# Shaping a nanobody interface on a GIY-YIG domain protein

The target is a bacterial GIY-YIG domain-containing protein: MYFIYLLRCSDNSLYCGQTKNLKRRIKEHNSNDSKSKYTRARRPVKLVYFEKYKTINKALKREFEIKKMTKGKKEELIINLQNNLNHL

The starting binder is a nanobody (VHH): QVQLVESGGGLVQAGGSLRLSCAASGFTFSIIVMAWYRQAPGKQRELVAAINDGGGAKYADFVKGRFTISRGNAKNTVYLQMNSLSVEDTAVYYCATGISTPESIITLYWGQGTQVTVSS

Computed backbone of the complex, before any changes:
Amino acid sequence: MYFIYLLRCSDNSLYCGQTKNLKRRIKEHNSNDSKSKYTRARRPVKLVYFEKYKTINKALKREFEIKKMTKGKKEELIINLQNNLNHL
Amino acid sequence: QVQLVESGGGLVQAGGSLRLSCAASGFTFSIIVMAWYRQAPGKQRELVAAINDGGGAKYADFVKGRFTISRGNAKNTVYLQMNSLSVEDTAVYYCATGISTPESIITLYWGQGTQVTVSS
């Protein structure tokens, strides 16, 4: 299973990523040793949205789509409780 | 462990106003969305309004500018200001809260509901 996700950063910005393991990746983002310069500088970060896909190709396509969205459009995704609560 | 308590419902005449409140209490790490849903007799529960932790808000089409959702983050409270109420707004209104844990789990909690009755 492949996840695309949004993190809320400490400066109120949003970060989009892809991973096979949400728990591990979010913990890495919050560590002092994180390789992600953007989120490391903006800790703590928290998971606010995710989608689940069976194939990496579908996950990468969706990640690309989300990264092109305005912040306002990404905020709309977060508001959709059905997507978050279905544990996609 | 998380409890949601709604208040502010009641009986109001058409054209009137009510303000609903929902207070979240208990062990809460991160609230990412707070929302109001409603359910009229014989109907399915439907979204009324939602607000996220970034301040973005969404309203159902039937709201038509009459309702305003707002959030008091310091108090873990969400409000729904309802103006220009009509009989069609009669329903039980539910607070719902999406919470993100440090274990990266997103969970929904529901309140008990508060009755809003609009008379003609």

Residues are numbered sequentially along each chain, not by an antibody scheme. All structures and binding outcomes here are computational estimates, and none has been measured.

The site on the target combines strand residues, including R8 and the stretch from K46 to F50, with a helical surface bearing E75, I78, I79, L81 and L85. In the starting binder, CDR1 spans these regions, with I32 against target V48 and V33 against target I78 and I79. In CDR2, D53 forms salt bridges with target R8 and K46. CDR3 hydrogen-bonds to the backbone of target L47 through S100 and rests I106 on target L47, V48 and F50.

Each variant is made from, and compared with, the best design so far, called the template.

## CDR3 and the helical surface

L108F ranks about the same as the starting design. Binder L108 lies against target L85, and phenylalanine keeps that contact while also reaching target Q82. The extra reach brings no clear predicted gain, so leucine stays.

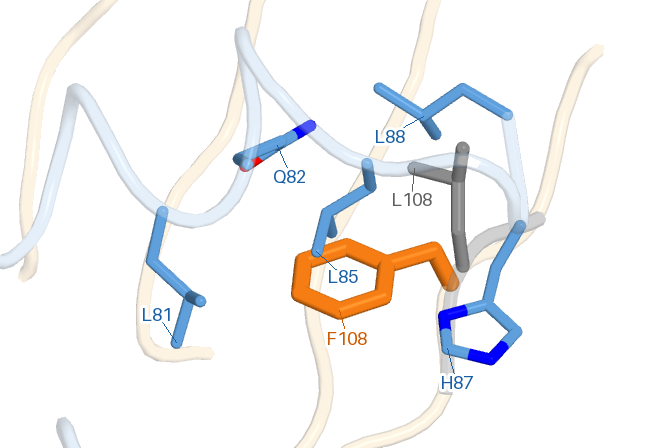
Binder L108F, with the old side chain in gray and the new in orange, beside target L81, Q82 and L85 in blue. Dashes in these pictures mark polar contacts in a single prediction; the discussion ignores those that don't recur across predictions.

G98L is predicted to bind more tightly. Glycine makes no lasting contact, whereas leucine meets target L81 and N84. Binder I106 also gains target L88, although binder N52 loses its hydrogen bond to the backbone of target E75. The leucine probably covers hydrophobic surface that glycine leaves bare, and it enters the template.

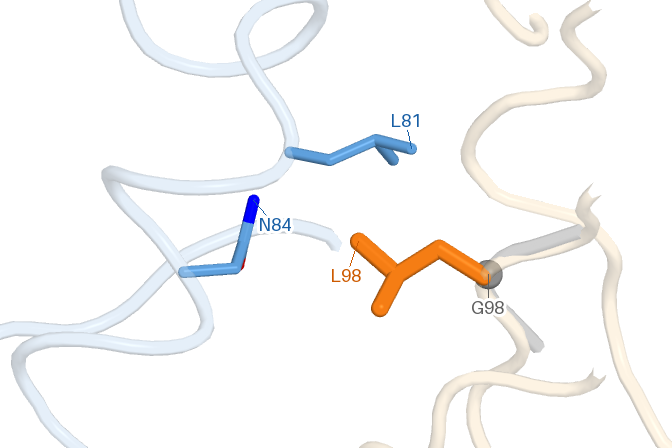
Binder G98L beside target L81 and N84.

## CDR1, CDR2 and the rim of the site

N52F ranks far worse. Binder N52 hydrogen-bonds to target E75 and touches I79; with phenylalanine, the nanobody cannot be placed reliably on the target. The ring cannot make that hydrogen bond and may be too large for the space.

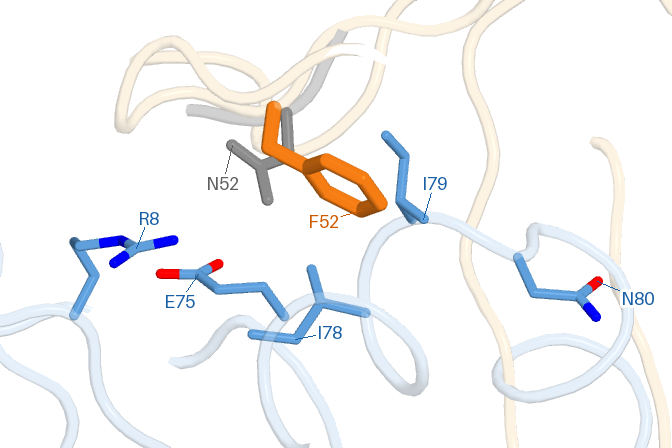
Binder N52F, superimposed on the template's pose, near target E75, I78 and I79.

S104M, in CDR3, gives a poorer predicted binder. Serine only grazes the rim of the site, while methionine settles against target K23, I26 and L47. New contacts appear elsewhere too, but binder V33 and Y37 lose target L81, and binder L98 loses target N84. A larger side chain at the rim may shift the nanobody on the helical surface, so a local gain need not help overall.

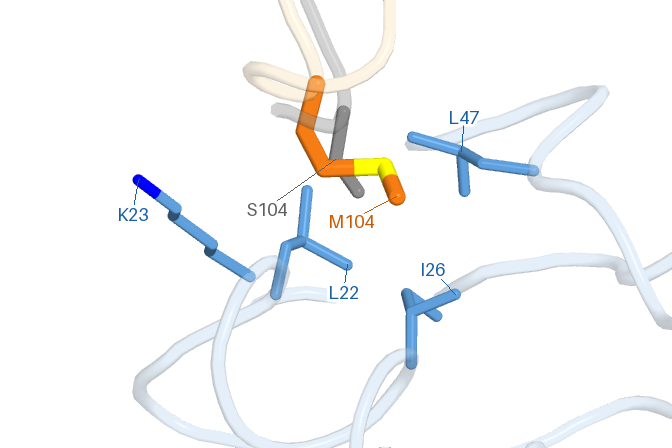
Binder S104M with target L22, K23, I26 and L47.

I32V is predicted to be severely damaging. Binder I32 rests on target V48, and removing a single methyl group leaves no dependable model of the complex. This suggests that the fit needs the full reach of isoleucine.

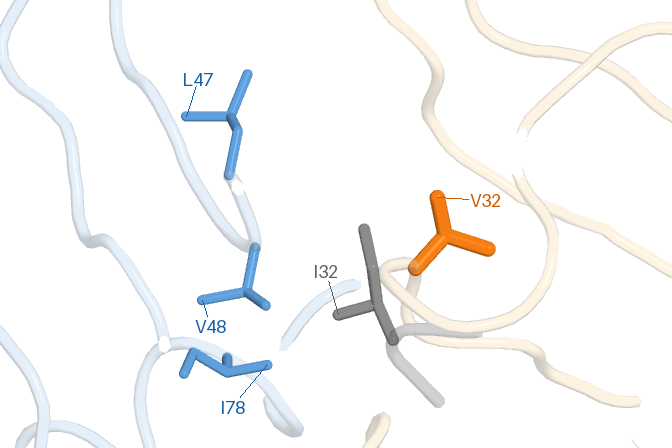
Binder I32V near target L47, V48 and I78.

D53Y with K58Y ranks far below the template. Binder Y58 touches target I79 as lysine does, but Y53 gives up the salt bridges to target R8 and K46 and merely brushes N12. A new hydrogen bond from binder S30 to target K46 does not compensate. Lost charge pairing is a likely cause, though neither substitution is tested alone.

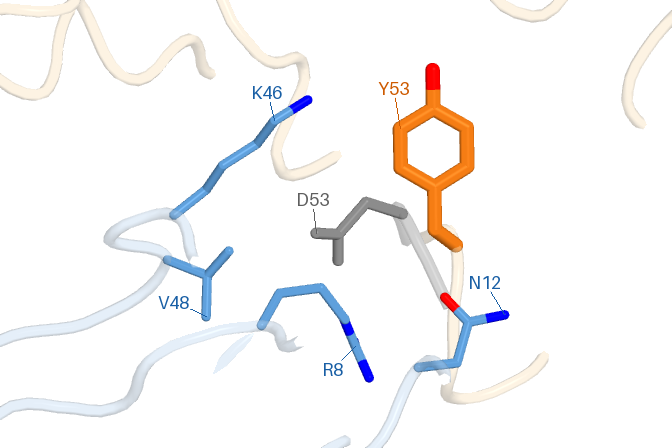
Binder D53Y among target R8, N12 and K46.

A50M is predicted to diminish binding sharply. Binder A50 sits against target I79, and with methionine the binding arrangement becomes uncertain. Where a methyl group already reaches the target, a long side chain probably has no room.

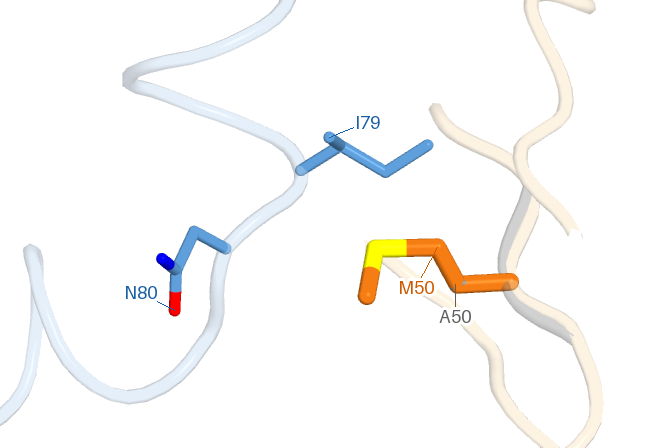
Binder A50M, overlaid on the template's pose, beside target I79 and N80.

Combining I32V with G56I yields a much poorer predicted binder. In the template, I32 contacts target V48 and G56 skims target I79; the variant has no reliable placement. Because I32V does similar harm alone, this says little about G56I beyond its failure to rescue the design.

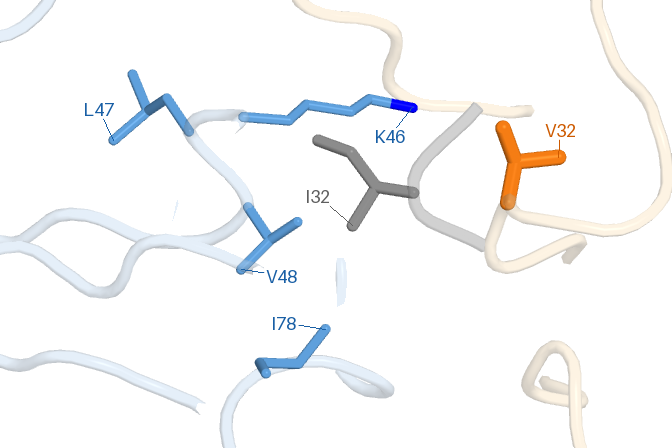
Binder I32V with target K46, L47, V48 and I78.

V33L, E103Q and S104D together rank far worse. Binder V33 nestles among target I78, I79 and L81, whereas leucine keeps I79 and trades the others for Q82. Binder position 103 still grazes target K23, and D104 makes no steady contact. Binder Y37, A50 and L98 also lose helical contacts. The larger residue at 33 may unsettle this surface, but its effect is not isolated.

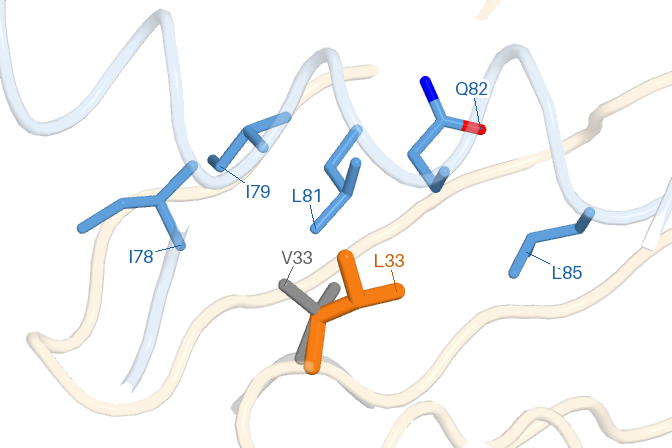
Binder V33L facing target I78, I79, L81 and Q82.

A96F with S104D is predicted to bind more weakly. Binder position 96 exchanges a faint touch on target L81 for contact with Q82, and binder D104 meets target I26. Despite added hydrogen bonds elsewhere, binder V33 loses target I79 and L81, and binder Y37 loses L81 too. As with S104M, the new contacts may cost more useful ones.

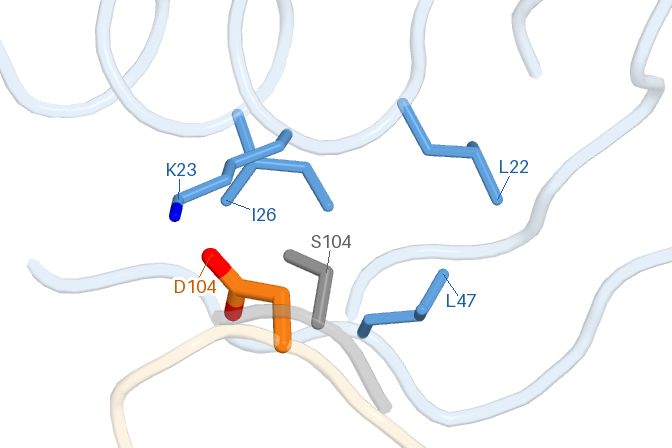
Binder S104D near target K23, I26 and L47.

The pair V33A and A50S is predicted to be highly damaging. Both original residues contact target I79, with V33 also covering I78 and L81, and the variant cannot be docked with confidence. Shrinking one side chain and making the other polar plausibly leaves this hydrophobic patch poorly matched.

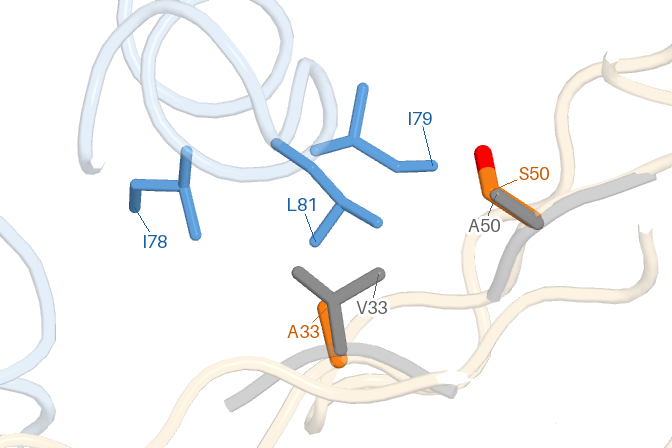
Binder V33A and A50S, superimposed on the template's pose, with target I78, I79 and L81.

I32L with D53L ranks far worse. The original residues engage target V48, R8 and K46, and no trustworthy complex emerges without them. Leucine moves the side-chain branch at binder position 32 and removes the charge at 53; either or both could be responsible.

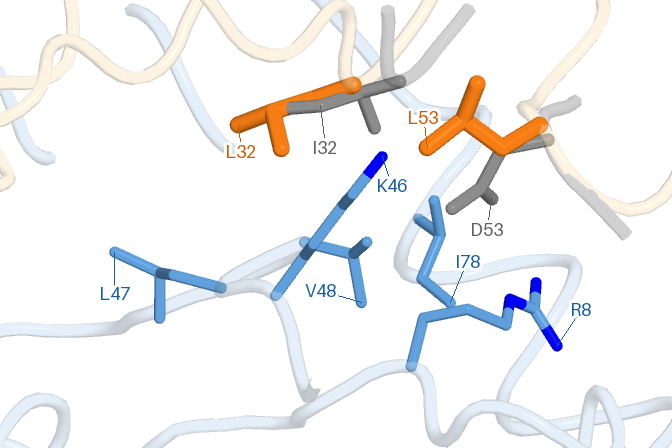
Binder I32L and D53L near target R8, K46 and V48.

## The strand edge and its neighbours

N52S with S100T is predicted to boost binding. Binder S52 keeps contact with target I79 but drops the hydrogen bond to E75. Binder T100 preserves the hydrogen bond to the backbone of target L47 and adds packing against K46 and L47, as suits a residue with both a hydroxyl and a methyl group. Elsewhere, target L81 gains binder I106 and loses binder V33 and Y37, so those losses are not always decisive.

Both substitutions join the template, with their separate effects unknown. Since the E75 bond is dispensable here, bulk looks the likelier problem with N52F.

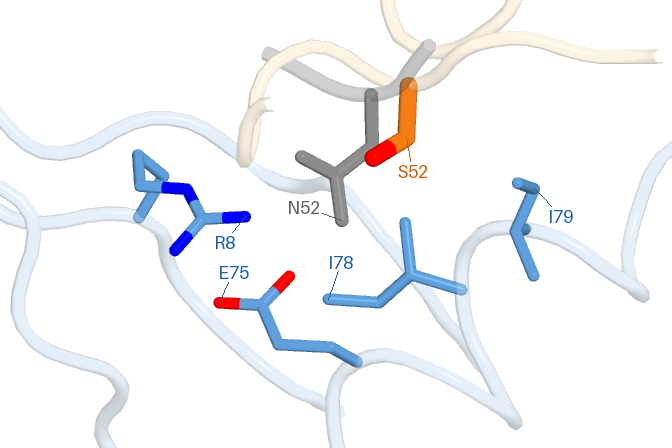
Binder N52S beside target E75, I78 and I79.

I32M, V33F and A50Q make a far poorer predicted binder. The template's residues fit against target V48, I78, I79 and Q82, while the variant's position is unresolved. Longer or bulkier side chains probably crowd this region.

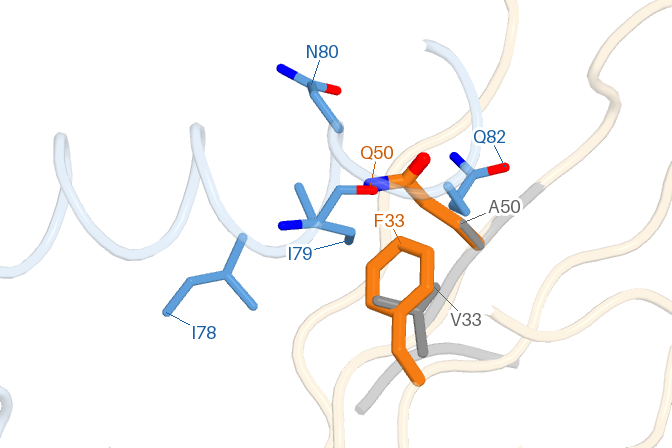
Binder V33F and A50Q, overlaid on the template's pose, near target I78, I79 and Q82.

The variant carrying F29G, E103Q and S104G ranks better. Binder position 29 has no stable target contact before or after, Q103 keeps target K23, and G104 eases away from target L47. Meanwhile binder V33 regains target L81, the backbone of binder G54 hydrogen-bonds to target N12, and binder D53 no longer lies near the like charge of target E75. The benefit may come from a small resettling of the whole interface. All three substitutions are carried forward.

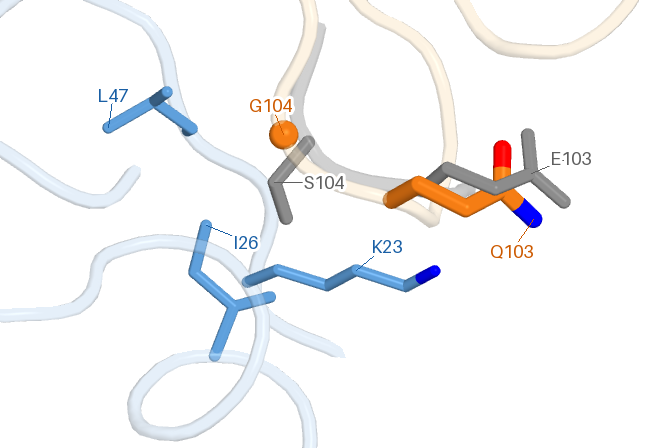
Binder S104G and E103Q with target K23, I26 and L47.

S30Y, D53L and G104W are together predicted to weaken binding greatly. Binder Y30 adds packing and a backbone hydrogen bond at target L47, and W104 covers target K23, I26 and L47. However, binder L53 offers only a backbone hydrogen bond to target R8 in place of the salt bridges, and binder T100 and I106 lose packing on the strand. The aromatic contacts apparently cannot repay these losses.

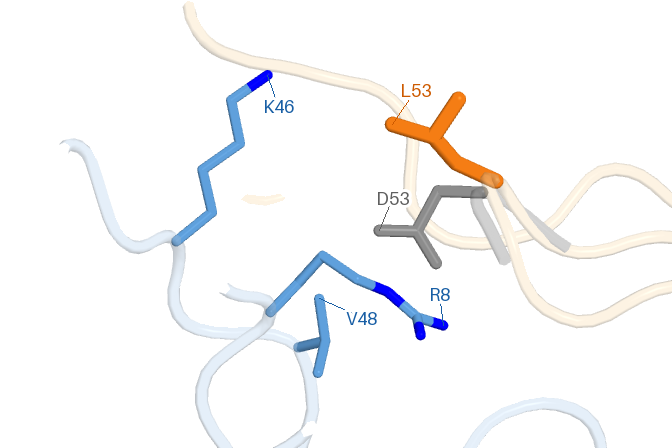
Binder D53L near target R8, K46 and V48.

A57T, T101S and Q103N are predicted to be tolerated, leaving the rank about unchanged. Binder position 57 still skims target I79, 101 still lacks a steady contact, and 103 still meets target K23. The template is retained.

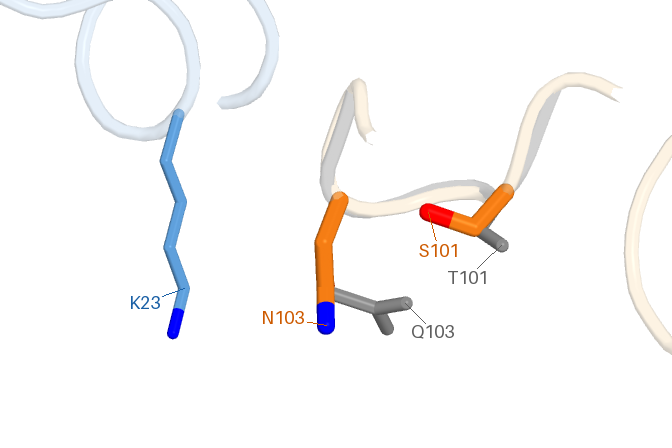
Binder Q103N and T101S with target K23.

## The whole interface

The best design overall carries F29G, N52S, G98L, S100T, E103Q and S104G. It ranks far better than the start, and its interface is predicted with confidence.

Its sequence is: QVQLVESGGGLVQAGGSLRLSCAASGFTGSIIVMAWYRQAPGKQRELVAAISDGGGAKYADFVKGRFTISRGNAKNTVYLQMNSLSVEDTAVYYCATLITTPQGIITLYWGQGTQVTVSS

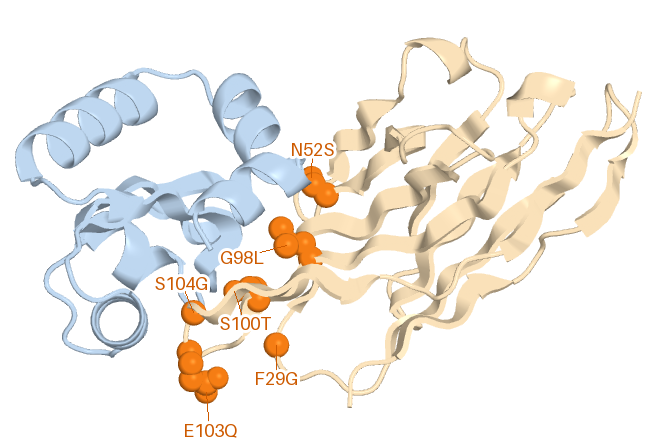
The final complex, with the target in pale blue, the binder in pale orange and side chains that differ from the start as orange spheres.

The predictions favor closely fitted hydrophobic side chains at the centre: binder I32 on target V48, V33 on target I78 and L81, and A50 with a compact residue at 52 beside target I79. In CDR3, they favor leucine at 98 against target L81 and N84, the only gain traced to a single substitution. Binder I106 and L108 extend this nonpolar surface, and phenylalanine is tolerated at 108.

On the polar side, the better-ranked designs pair binder D53 with target R8 and K46 and offer a hydroxyl at 100 to the backbone of target L47, with threonine in the best design.

The predictions argue against shortening I32 or adding bulk at binder positions 50, 52 and 104. Replacing V33 or neutralizing D53 also looks unfavorable, though that evidence comes only from combined substitutions. Extra contacts at the rim are not expected to help if they disturb the fit at the centre.